# Side-chain changes in a minibinder against a bacterial PIN-domain protein

The starting design was a helical minibinder of 91 residues, which laid its first helix against a bacterial PIN-domain protein annotated as a likely nucleic acid binder.

Target sequence: MIVVDTNILAHFWLPSDSTELCDSLYQQDPEWVAPILWRSEFRNVVSLYLRKDLINLAEALLIVEKAELQMKNNQFQVNSVQVLHHVSESTCSSYDCEFISLAEDLDLELITLDKQLLSEFPNLAKYPDQIINT

Starting binder sequence: LSPSDRRVLDMFRLGVALLIFAEEFEGGRYEEMRRRVEEILASDASSEELFERGASLVAEFFGVGREEAREMLKKVLRMSPKHAVEWLESR

Computed backbone of the complex, before any changes:
């Protein structure tokens, strides 16, 4: 069980330079967890593909439905006090600190490609290769 | 993911990749390739068969062999849309 940032989910569902890496991550650990914020961020990523005509509306609706089913029982509210403590100790946004706060609260690792999170929270934030058994 | 959800995932990735290839064409050629992509994605075929049909379409439209088309499609499937367009135009 791992916490994933929204970009891991986006790279998993849509073609990206990191899609193969996210497939390997899923094969290693298919139990992905995220703050409920992931839904809003994921819809924003899907909307970019929709505006570029890379997917149509029916496809966009189906991909959001399937990603929400994937995460249905693995999404959580975060504690605002805990989030703001992490904001105060870092240069990361409050959005990014939601993922850090959830990982700390659940005693799980956060898997991310974000260099800022990896550098500022090295005990909690890990790159996918650090948990993929190769 | 269930096997049916995995098929939906593979279908979406493939659809985006094939439309990136279609963007290399204009006018009636573009519209033809786009229509063919929609037909492929509407079928009840397995993920593996969808991929092979996609590779055949790339081979036809780009005038390349089937194996080269498979390699091109595999590469685009592992790229962001922006990177894939740059890669295709630099070939």
């Amino acid at each position: 069980m791992i916490v994933v940032d929204t970009n891991i989910l986006a790279h998993f569902w849509l073609p990206s330079d990191s899609t193969e890496l996210c497939d390997s991550l899923y094969q290693q650990d298919p139990e992905w967890v995220a703050p409920i914020l992931w839904r809003s961020e994921f819809r924003n990523v899907v909307s970019l593909y929709l505006r570029k005509d890379l997917i149509n509306l029916a496809e966009a609706l189906l991909i959001v439905e399937k990603a929400e089913l994937q995460m249905k029982n693995n999404q959580f509210q975060v504690n605002s006090v805990q989030v703001l403590h992490h904001v105060s100790e870092s240069t990361c946004s409050s959005y990014d600190c939601e993922f850090i706060s959830l990982a700390e609260d659940l005693d799980l690792e956060l898997i991310t490609l974000d260099k800022q999170l990896l550098s500022e929270f090295p005990n909690l934030a890990k790159y996918p290769d650090q948990i993929i058994n190769t | 993911l269930s096997p049916s959800d995995r098929r939906v995932l593979d279908m979406f990735r493939l659809g985006v990749a094939l439309l990136i290839f279609a963007e290399e064409f204009e006018g009636g050629r573009y519209e033809e390739m786009r229509r063919r992509v929609e037909e492929i994605l509407a079928s009840d075929a397995s993920s593996e068969e969808l991929f092979e049909r996609g590779a055949s379409l790339v081979a036809e439209f780009f005038g390349v062999g089937r194996e080269e088309a498979r390699e091109m499609l595999k590469k685009v499937l592992r790229m962001s849309p922006k990177h894939a367009v740059e890669w295709l135009e630099s070939r």

All structures and outcomes here were computed, and none was confirmed by experiment.

At one end of the interface, binder Leu1 and Leu9 rested on target Phe12 and Trp13. Binder Val8 and Phe12 faced the target helix bearing Glu59, Leu62, Ile63 and Lys66, while binder Val16, Leu19 and Pro81 gathered around target Leu54. Salt bridges joined binder Asp5 to target Lys66, and binder Arg6 and Arg13 to target Asp23. A second stretch of the binder, from Arg78 to His83, met target Ser16, Asp17 and Glu20.

## Step 1: Serine 80 to histidine

Binder Ser80, in the loop between helices 4 and 5, made a backbone hydrogen bond to target Asp17. The model estimated that histidine here diminished binding, so serine stayed. The variant could not be placed reliably on the target, which left no contacts to inspect. A bulky ring may have been hard to accommodate in this short turn.

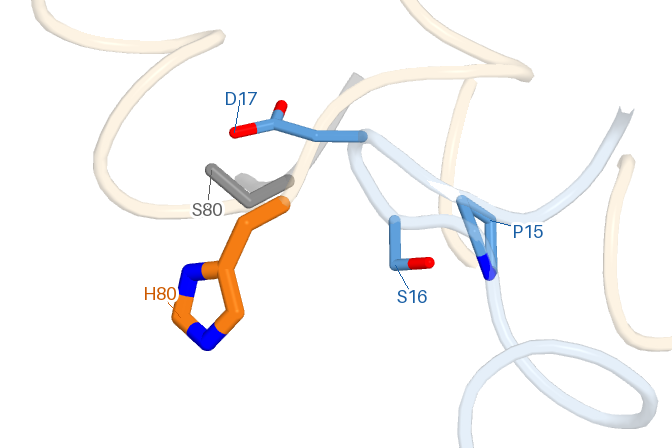
Binder serine 80 to histidine, with the old side chain gray, the new one orange, and target Pro15, Ser16 and Asp17 blue. These views use one predicted model apiece and draw its polar contacts as dashes; a bond that most other predictions lack is treated as absent in the text.

## Step 2: Leucine 9 to glutamine

Binder Leu9, on helix 1, lay against target Phe12 and Trp13. The glutamine variant was predicted to associate more readily than the starting design, and it became the best design so far.

Gln9 kept both aromatic contacts and added a hydrogen bond to the backbone of target Phe12. Its methylene groups can pack much as leucine does, while its amide probably helped by satisfying a backbone group that leucine could not. Elsewhere, binder Arg34 gained a hydrogen bond to the backbone of target Asp53.

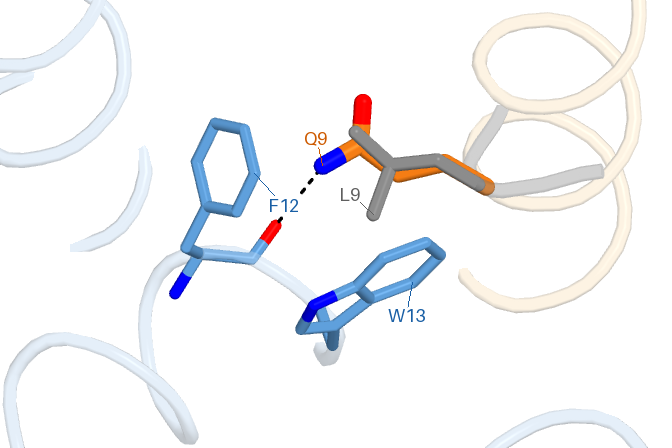
Binder leucine 9 to glutamine, beside target Phe12 and Trp13.

## Step 3: Serine 80 to glycine

This change removed the side chain of binder Ser80, whose backbone bonded to target Asp17. With glycine present, the binder's hold was expected to loosen greatly, and serine was kept. No dependable arrangement of the complex emerged. Glycine can make the same backbone bond, so the likelier problem was a more flexible loop. Since histidine also lost ground, serine may have set the shape of the turn.

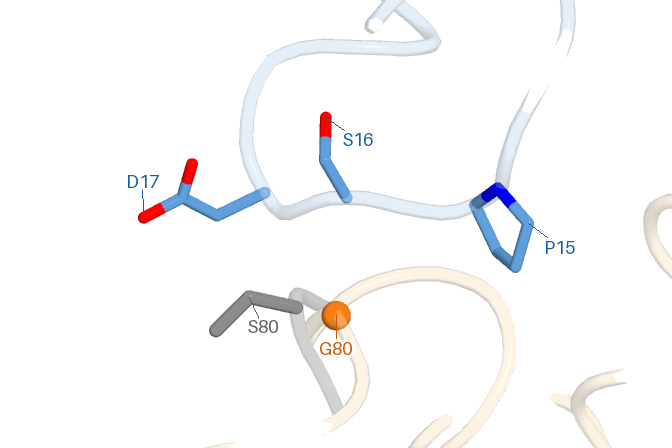
Binder serine 80 to glycine, near target Pro15, Ser16 and Asp17.

## Step 4: Proline 81 to isoleucine

Binder Pro81 opened helix 5 and touched target Tyr49 and Leu54. Carrying isoleucine, the design was modelled as a weaker binder than the best so far, and the change was dropped. Ile81 touched the same target residues, so the contacts did not explain the loss. Its branched side chain may have fitted the start of the helix less comfortably.

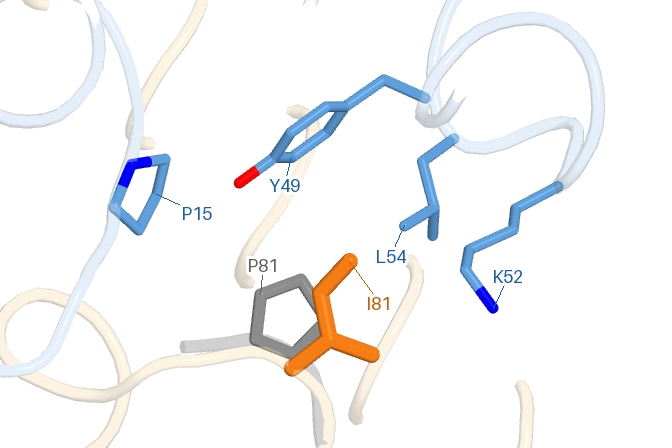
Binder proline 81 to isoleucine, with target Pro15, Tyr49, Lys52 and Leu54.

## Step 5: Arginine 6 to histidine

Binder Arg6, on helix 1, had begun paired with target Asp23 but by now had no consistent partner. The histidine variant was predicted to bind about as tightly as the best design so far, which retained arginine. His6 only grazed target Tyr26, suggesting that neither side chain contributed much.

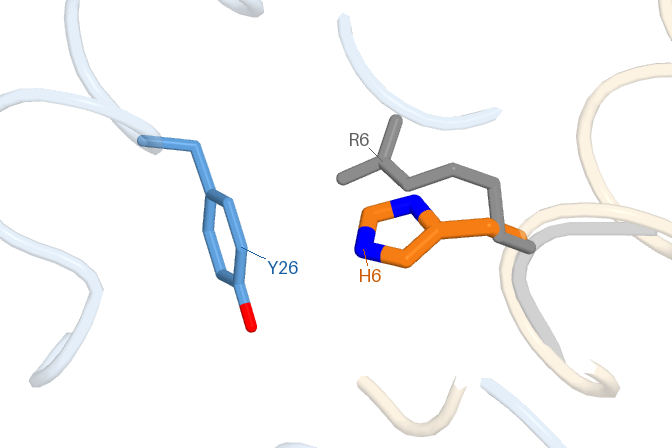
Binder arginine 6 to histidine, near target Tyr26.

## Step 6: Glutamine 9 to phenylalanine

Binder Gln9 sat against target Phe12 and Trp13 and bonded to the backbone of the former. After the change to phenylalanine, the computed interface was far less stable, so glutamine stayed. The model found no convincing placement for this variant. A ring might seem suited to aromatic neighbours, but it cannot make the amide's hydrogen bond and may have needed more room.

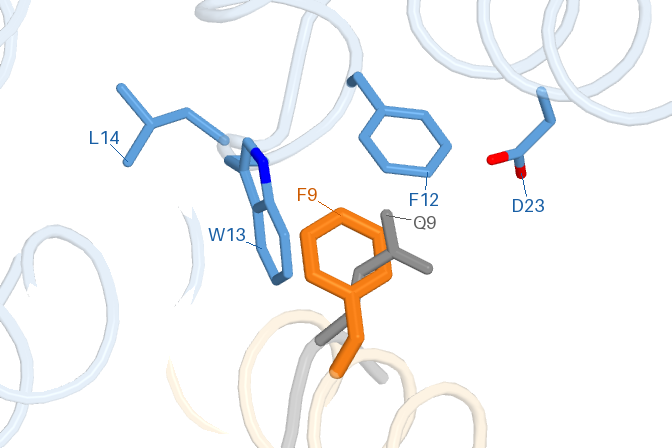
Binder glutamine 9 to phenylalanine, with target Phe12, Trp13, Leu14 and Asp23.

## Step 7: Phenylalanine 12 to isoleucine

The binder's own Phe12, midway along helix 1, leaned on target Glu59, Leu62 and Ile63. By the model's estimate, isoleucine boosted binding by a large margin, and it was carried forward with Gln9.

Ile12 touched only target Glu59, so added contact at this position could not account for the gain. One reading is that the ring had been too large, and a smaller side chain let the helix settle more comfortably.

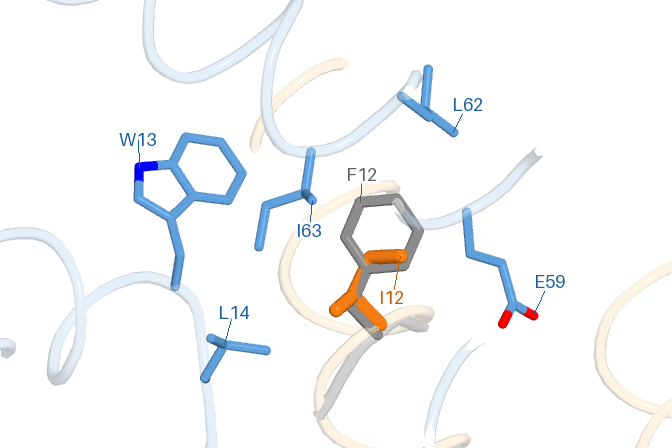
Binder phenylalanine 12 to isoleucine, among target Trp13, Leu14, Glu59, Leu62 and Ile63.

## Step 8: Glutamine 9 to proline

Binder Gln9 still contacted target Trp13 and Phe12, including the latter's backbone. The proline variant was predicted to associate far less readily than the best design so far and was set aside.

Pro9 retained only the contact with target Trp13. Binder Val8 and Ser80 gained packing against target Trp13 and Ser16, but binder Arg13, Val16 and Arg34 lost touch with target Leu14, Tyr49 and Asp53, respectively. Proline lacks the backbone NH that a helix relies on, so it probably distorted helix 1 as well as removing the side-chain hydrogen bond.

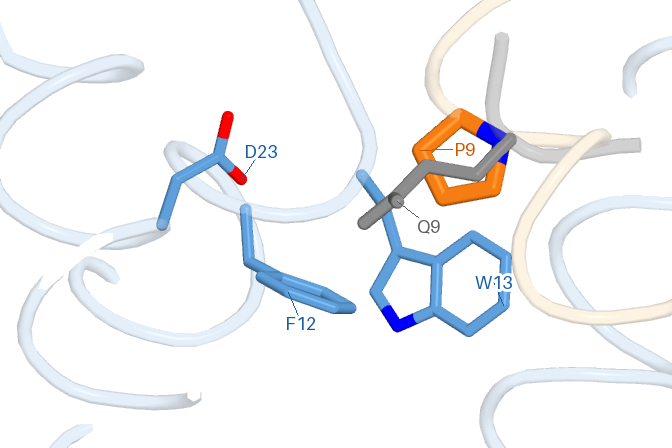
Binder glutamine 9 to proline, beside target Phe12, Trp13 and Asp23.

## Step 9: Arginine 78 to aspartate

Binder Arg78, at the end of helix 4, lay along target Glu20 and formed a salt bridge with it. With aspartate in its place, the predicted grip slackened sharply, and arginine was retained. The variant's position on the target was uncertain. Most likely, a short acidic side chain turned an attraction to the glutamate into a repulsion.

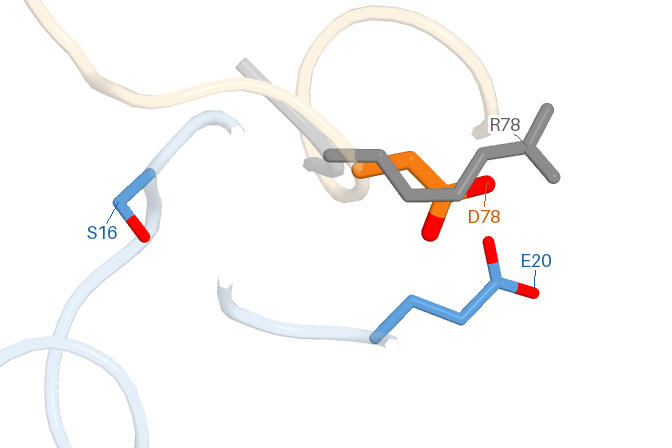
Binder arginine 78 to aspartate, laid onto the earlier design's pose, with target Ser16 and Glu20.

## Step 10: Leucine 19 to arginine

Binder Leu19, farther along helix 1, touched only target Leu54. Carrying arginine, the design was computed to be a stronger binder, and Arg19 joined Gln9 and Ile12 in the best design so far.

Arg19 still rested on target Leu54, but also bonded to its backbone and formed a salt bridge with target Glu59. The long stem apparently stood in for leucine while the charged tip reached new partners. Binder Met11 also came against target Glu59. Binder Glu38 gained a hydrogen bond to target Asn56, though it now sat near the like charge of target Glu59.

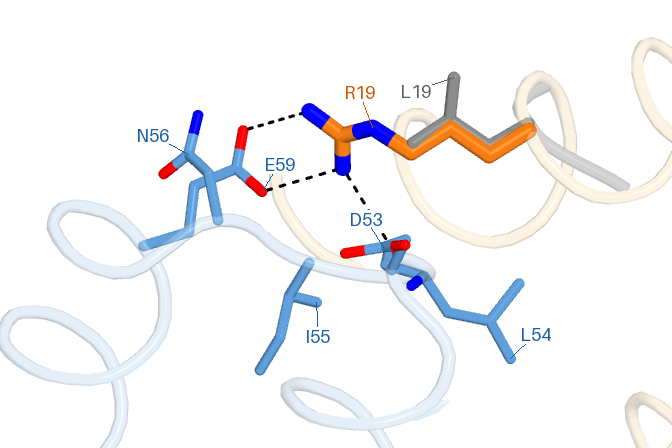
Binder leucine 19 to arginine, with target Asp53, Leu54, Ile55, Asn56 and Glu59.

## Step 11: Arginine 13 to alanine

Binder Arg13, on helix 1, bonded to the backbone of target Phe12, lay over target Leu14 and Pro15, and paired with target Asp23. The alanine variant was predicted to bind less tightly than the best design so far, so arginine stayed.

Ala13 reached only target Pro15. Binder Arg6 took over the salt bridge to target Asp23, and binder Ser4 and Asp5 made new contacts with target Lys66 and Trp13. Meanwhile binder Leu1, Asp5 and Met11 lost packing against target Trp13, Lys66 and Glu59, respectively. The rearrangement apparently could not replace a side chain that combined packing, hydrogen bonding and charge.

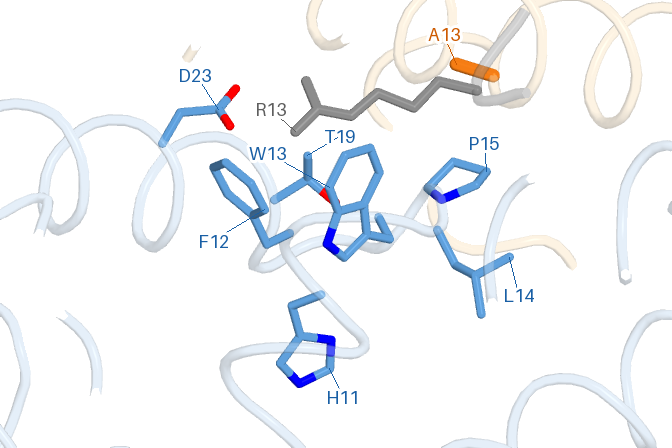
Binder arginine 13 to alanine, with target residues including Phe12, Leu14, Pro15 and Asp23.

## Step 12: Proline 81 to phenylalanine

Binder Pro81 still met target Tyr49 and Leu54. With phenylalanine there, the modelled interface was about as stable as before, and proline remained. Phe81 kept only target Leu54, and binder Met11 left target Glu59. The contacts did not reveal why phenylalanine was tolerated when isoleucine was not, but neither bulk nor loss of proline alone would explain both results.

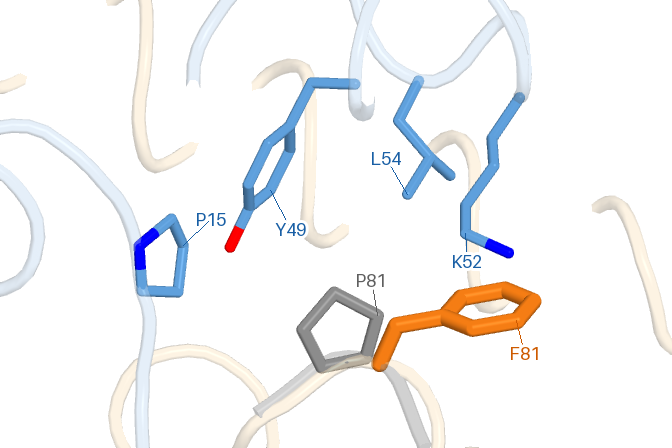
Binder proline 81 to phenylalanine, near target Pro15, Tyr49, Lys52 and Leu54.

## Step 13: Valine 16 to tryptophan

Binder Val16, on helix 1, nestled among target Pro15, Tyr49 and Leu54. The model estimated that tryptophan greatly diminished binding, and valine was kept.

Trp16 held those contacts and added target Leu14, but binder Arg13 lost that same leucine and binder Met11 lost target Glu59. The large indole probably crowded a site that valine already filled, at the expense of its neighbours.

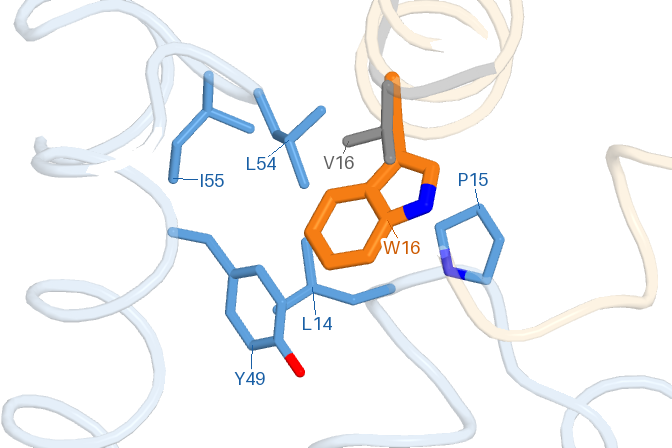
Binder valine 16 to tryptophan, among target Leu14, Pro15, Tyr49, Leu54 and Ile55.

## Step 14: Isoleucine 12 to valine

This change trimmed a carbon from binder Ile12, which touched target Glu59. The valine variant was expected to associate about as readily as the best design so far, and isoleucine stayed. Val12 touched target Ile63 instead. That fitted the idea that compactness mattered more here than any particular contact.

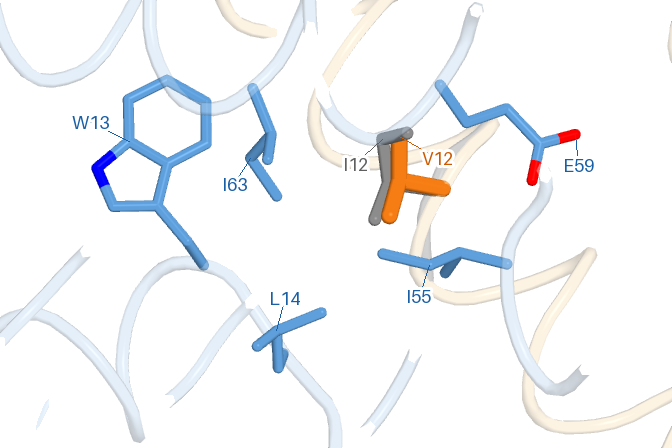
Binder isoleucine 12 to valine, with target Trp13, Leu14, Ile55, Glu59 and Ile63.

## Step 15: Glutamine 9 to phenylalanine

The change from step 6 recurred, now in a binder carrying Ile12 and Arg19, where Gln9 bonded to the backbone of target Phe12 and rested on target Trp13. With phenylalanine present, the hold was predicted to loosen, though by less than before, and glutamine again stayed.

This time Phe9 lay against both target aromatics, without the hydrogen bond. Binder Leu1, Met11 and Arg13 lost contact with target Trp13, Glu59 and Leu14, respectively. Aromatic packing seemed a poor exchange for the amide.

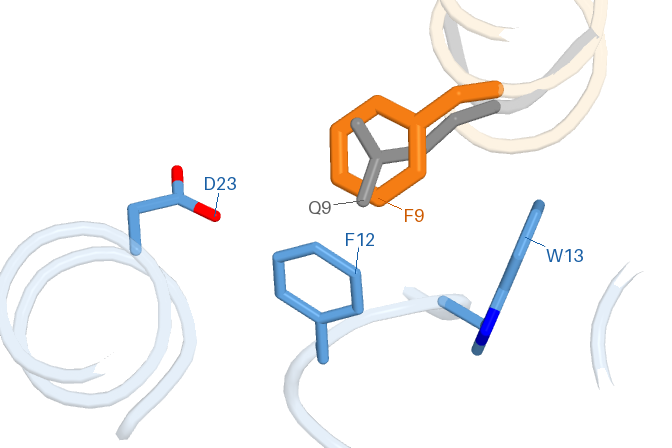
Binder glutamine 9 to phenylalanine, beside target Phe12, Trp13 and Asp23.

## Step 16: Arginine 6 to alanine

Binder Arg6 now merely brushed target Tyr26. Carrying alanine, the design was computed to bind much like the best so far, which stayed unchanged. Ala6 had no lasting target contact, and binder Met11 slipped off target Glu59 at no evident cost. As with histidine, the result suggested a peripheral position.

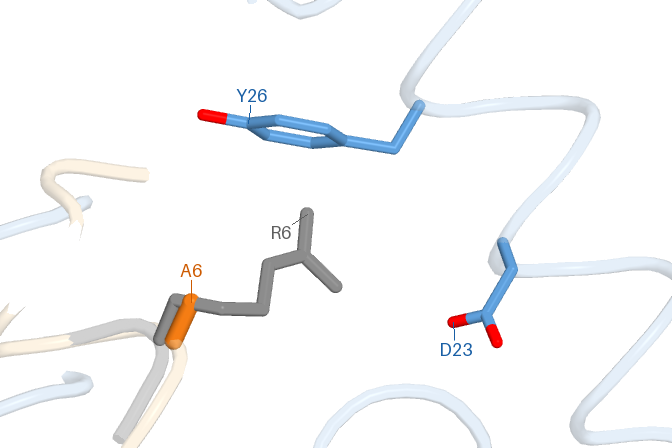
Binder arginine 6 to alanine, near target Asp23 and Tyr26.

## The final design

The best design overall came from step 10 and combined leucine 9 to glutamine, phenylalanine 12 to isoleucine and leucine 19 to arginine. It was predicted to bind far better than the start, and its interface was modelled with confidence.

Final binder sequence: LSPSDRRVQDMIRLGVALRIFAEEFEGGRYEEMRRRVEEILASDASSEELFERGASLVAEFFGVGREEAREMLKKVLRMSPKHAVEWLESR

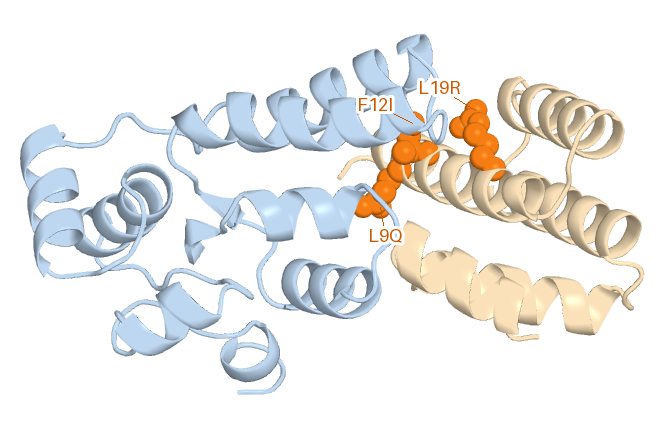
The whole final complex, with the target pale blue, the binder pale orange, and the side chains that differ from the start as orange spheres.

## What this target wants from a binder

Along binder helix 1, the predictions favored long polar side chains that both packed against the target and bonded to its backbone. Gln9 and Arg13 reached the backbone of target Phe12, and Arg19 that of target Leu54, with the arginines also pairing with target Asp23 and Glu59. Between them, compact hydrophobic residues did best: isoleucine or valine at binder position 12, and valine at 16.

In the binder's second contact stretch, the predictions favored a positive charge at 78, opposite target Glu20, and serine at 80. Position 81 accepted proline or phenylalanine better than isoleucine, while position 6 tolerated both replacements tried.

The predictions argued against aromatic bulk at binder positions 9, 12 and 16, proline at 9, alanine at 13, an acid at 78, and glycine or histidine at 80. A side chain's fit to its site appeared to matter more than how many target residues it touched.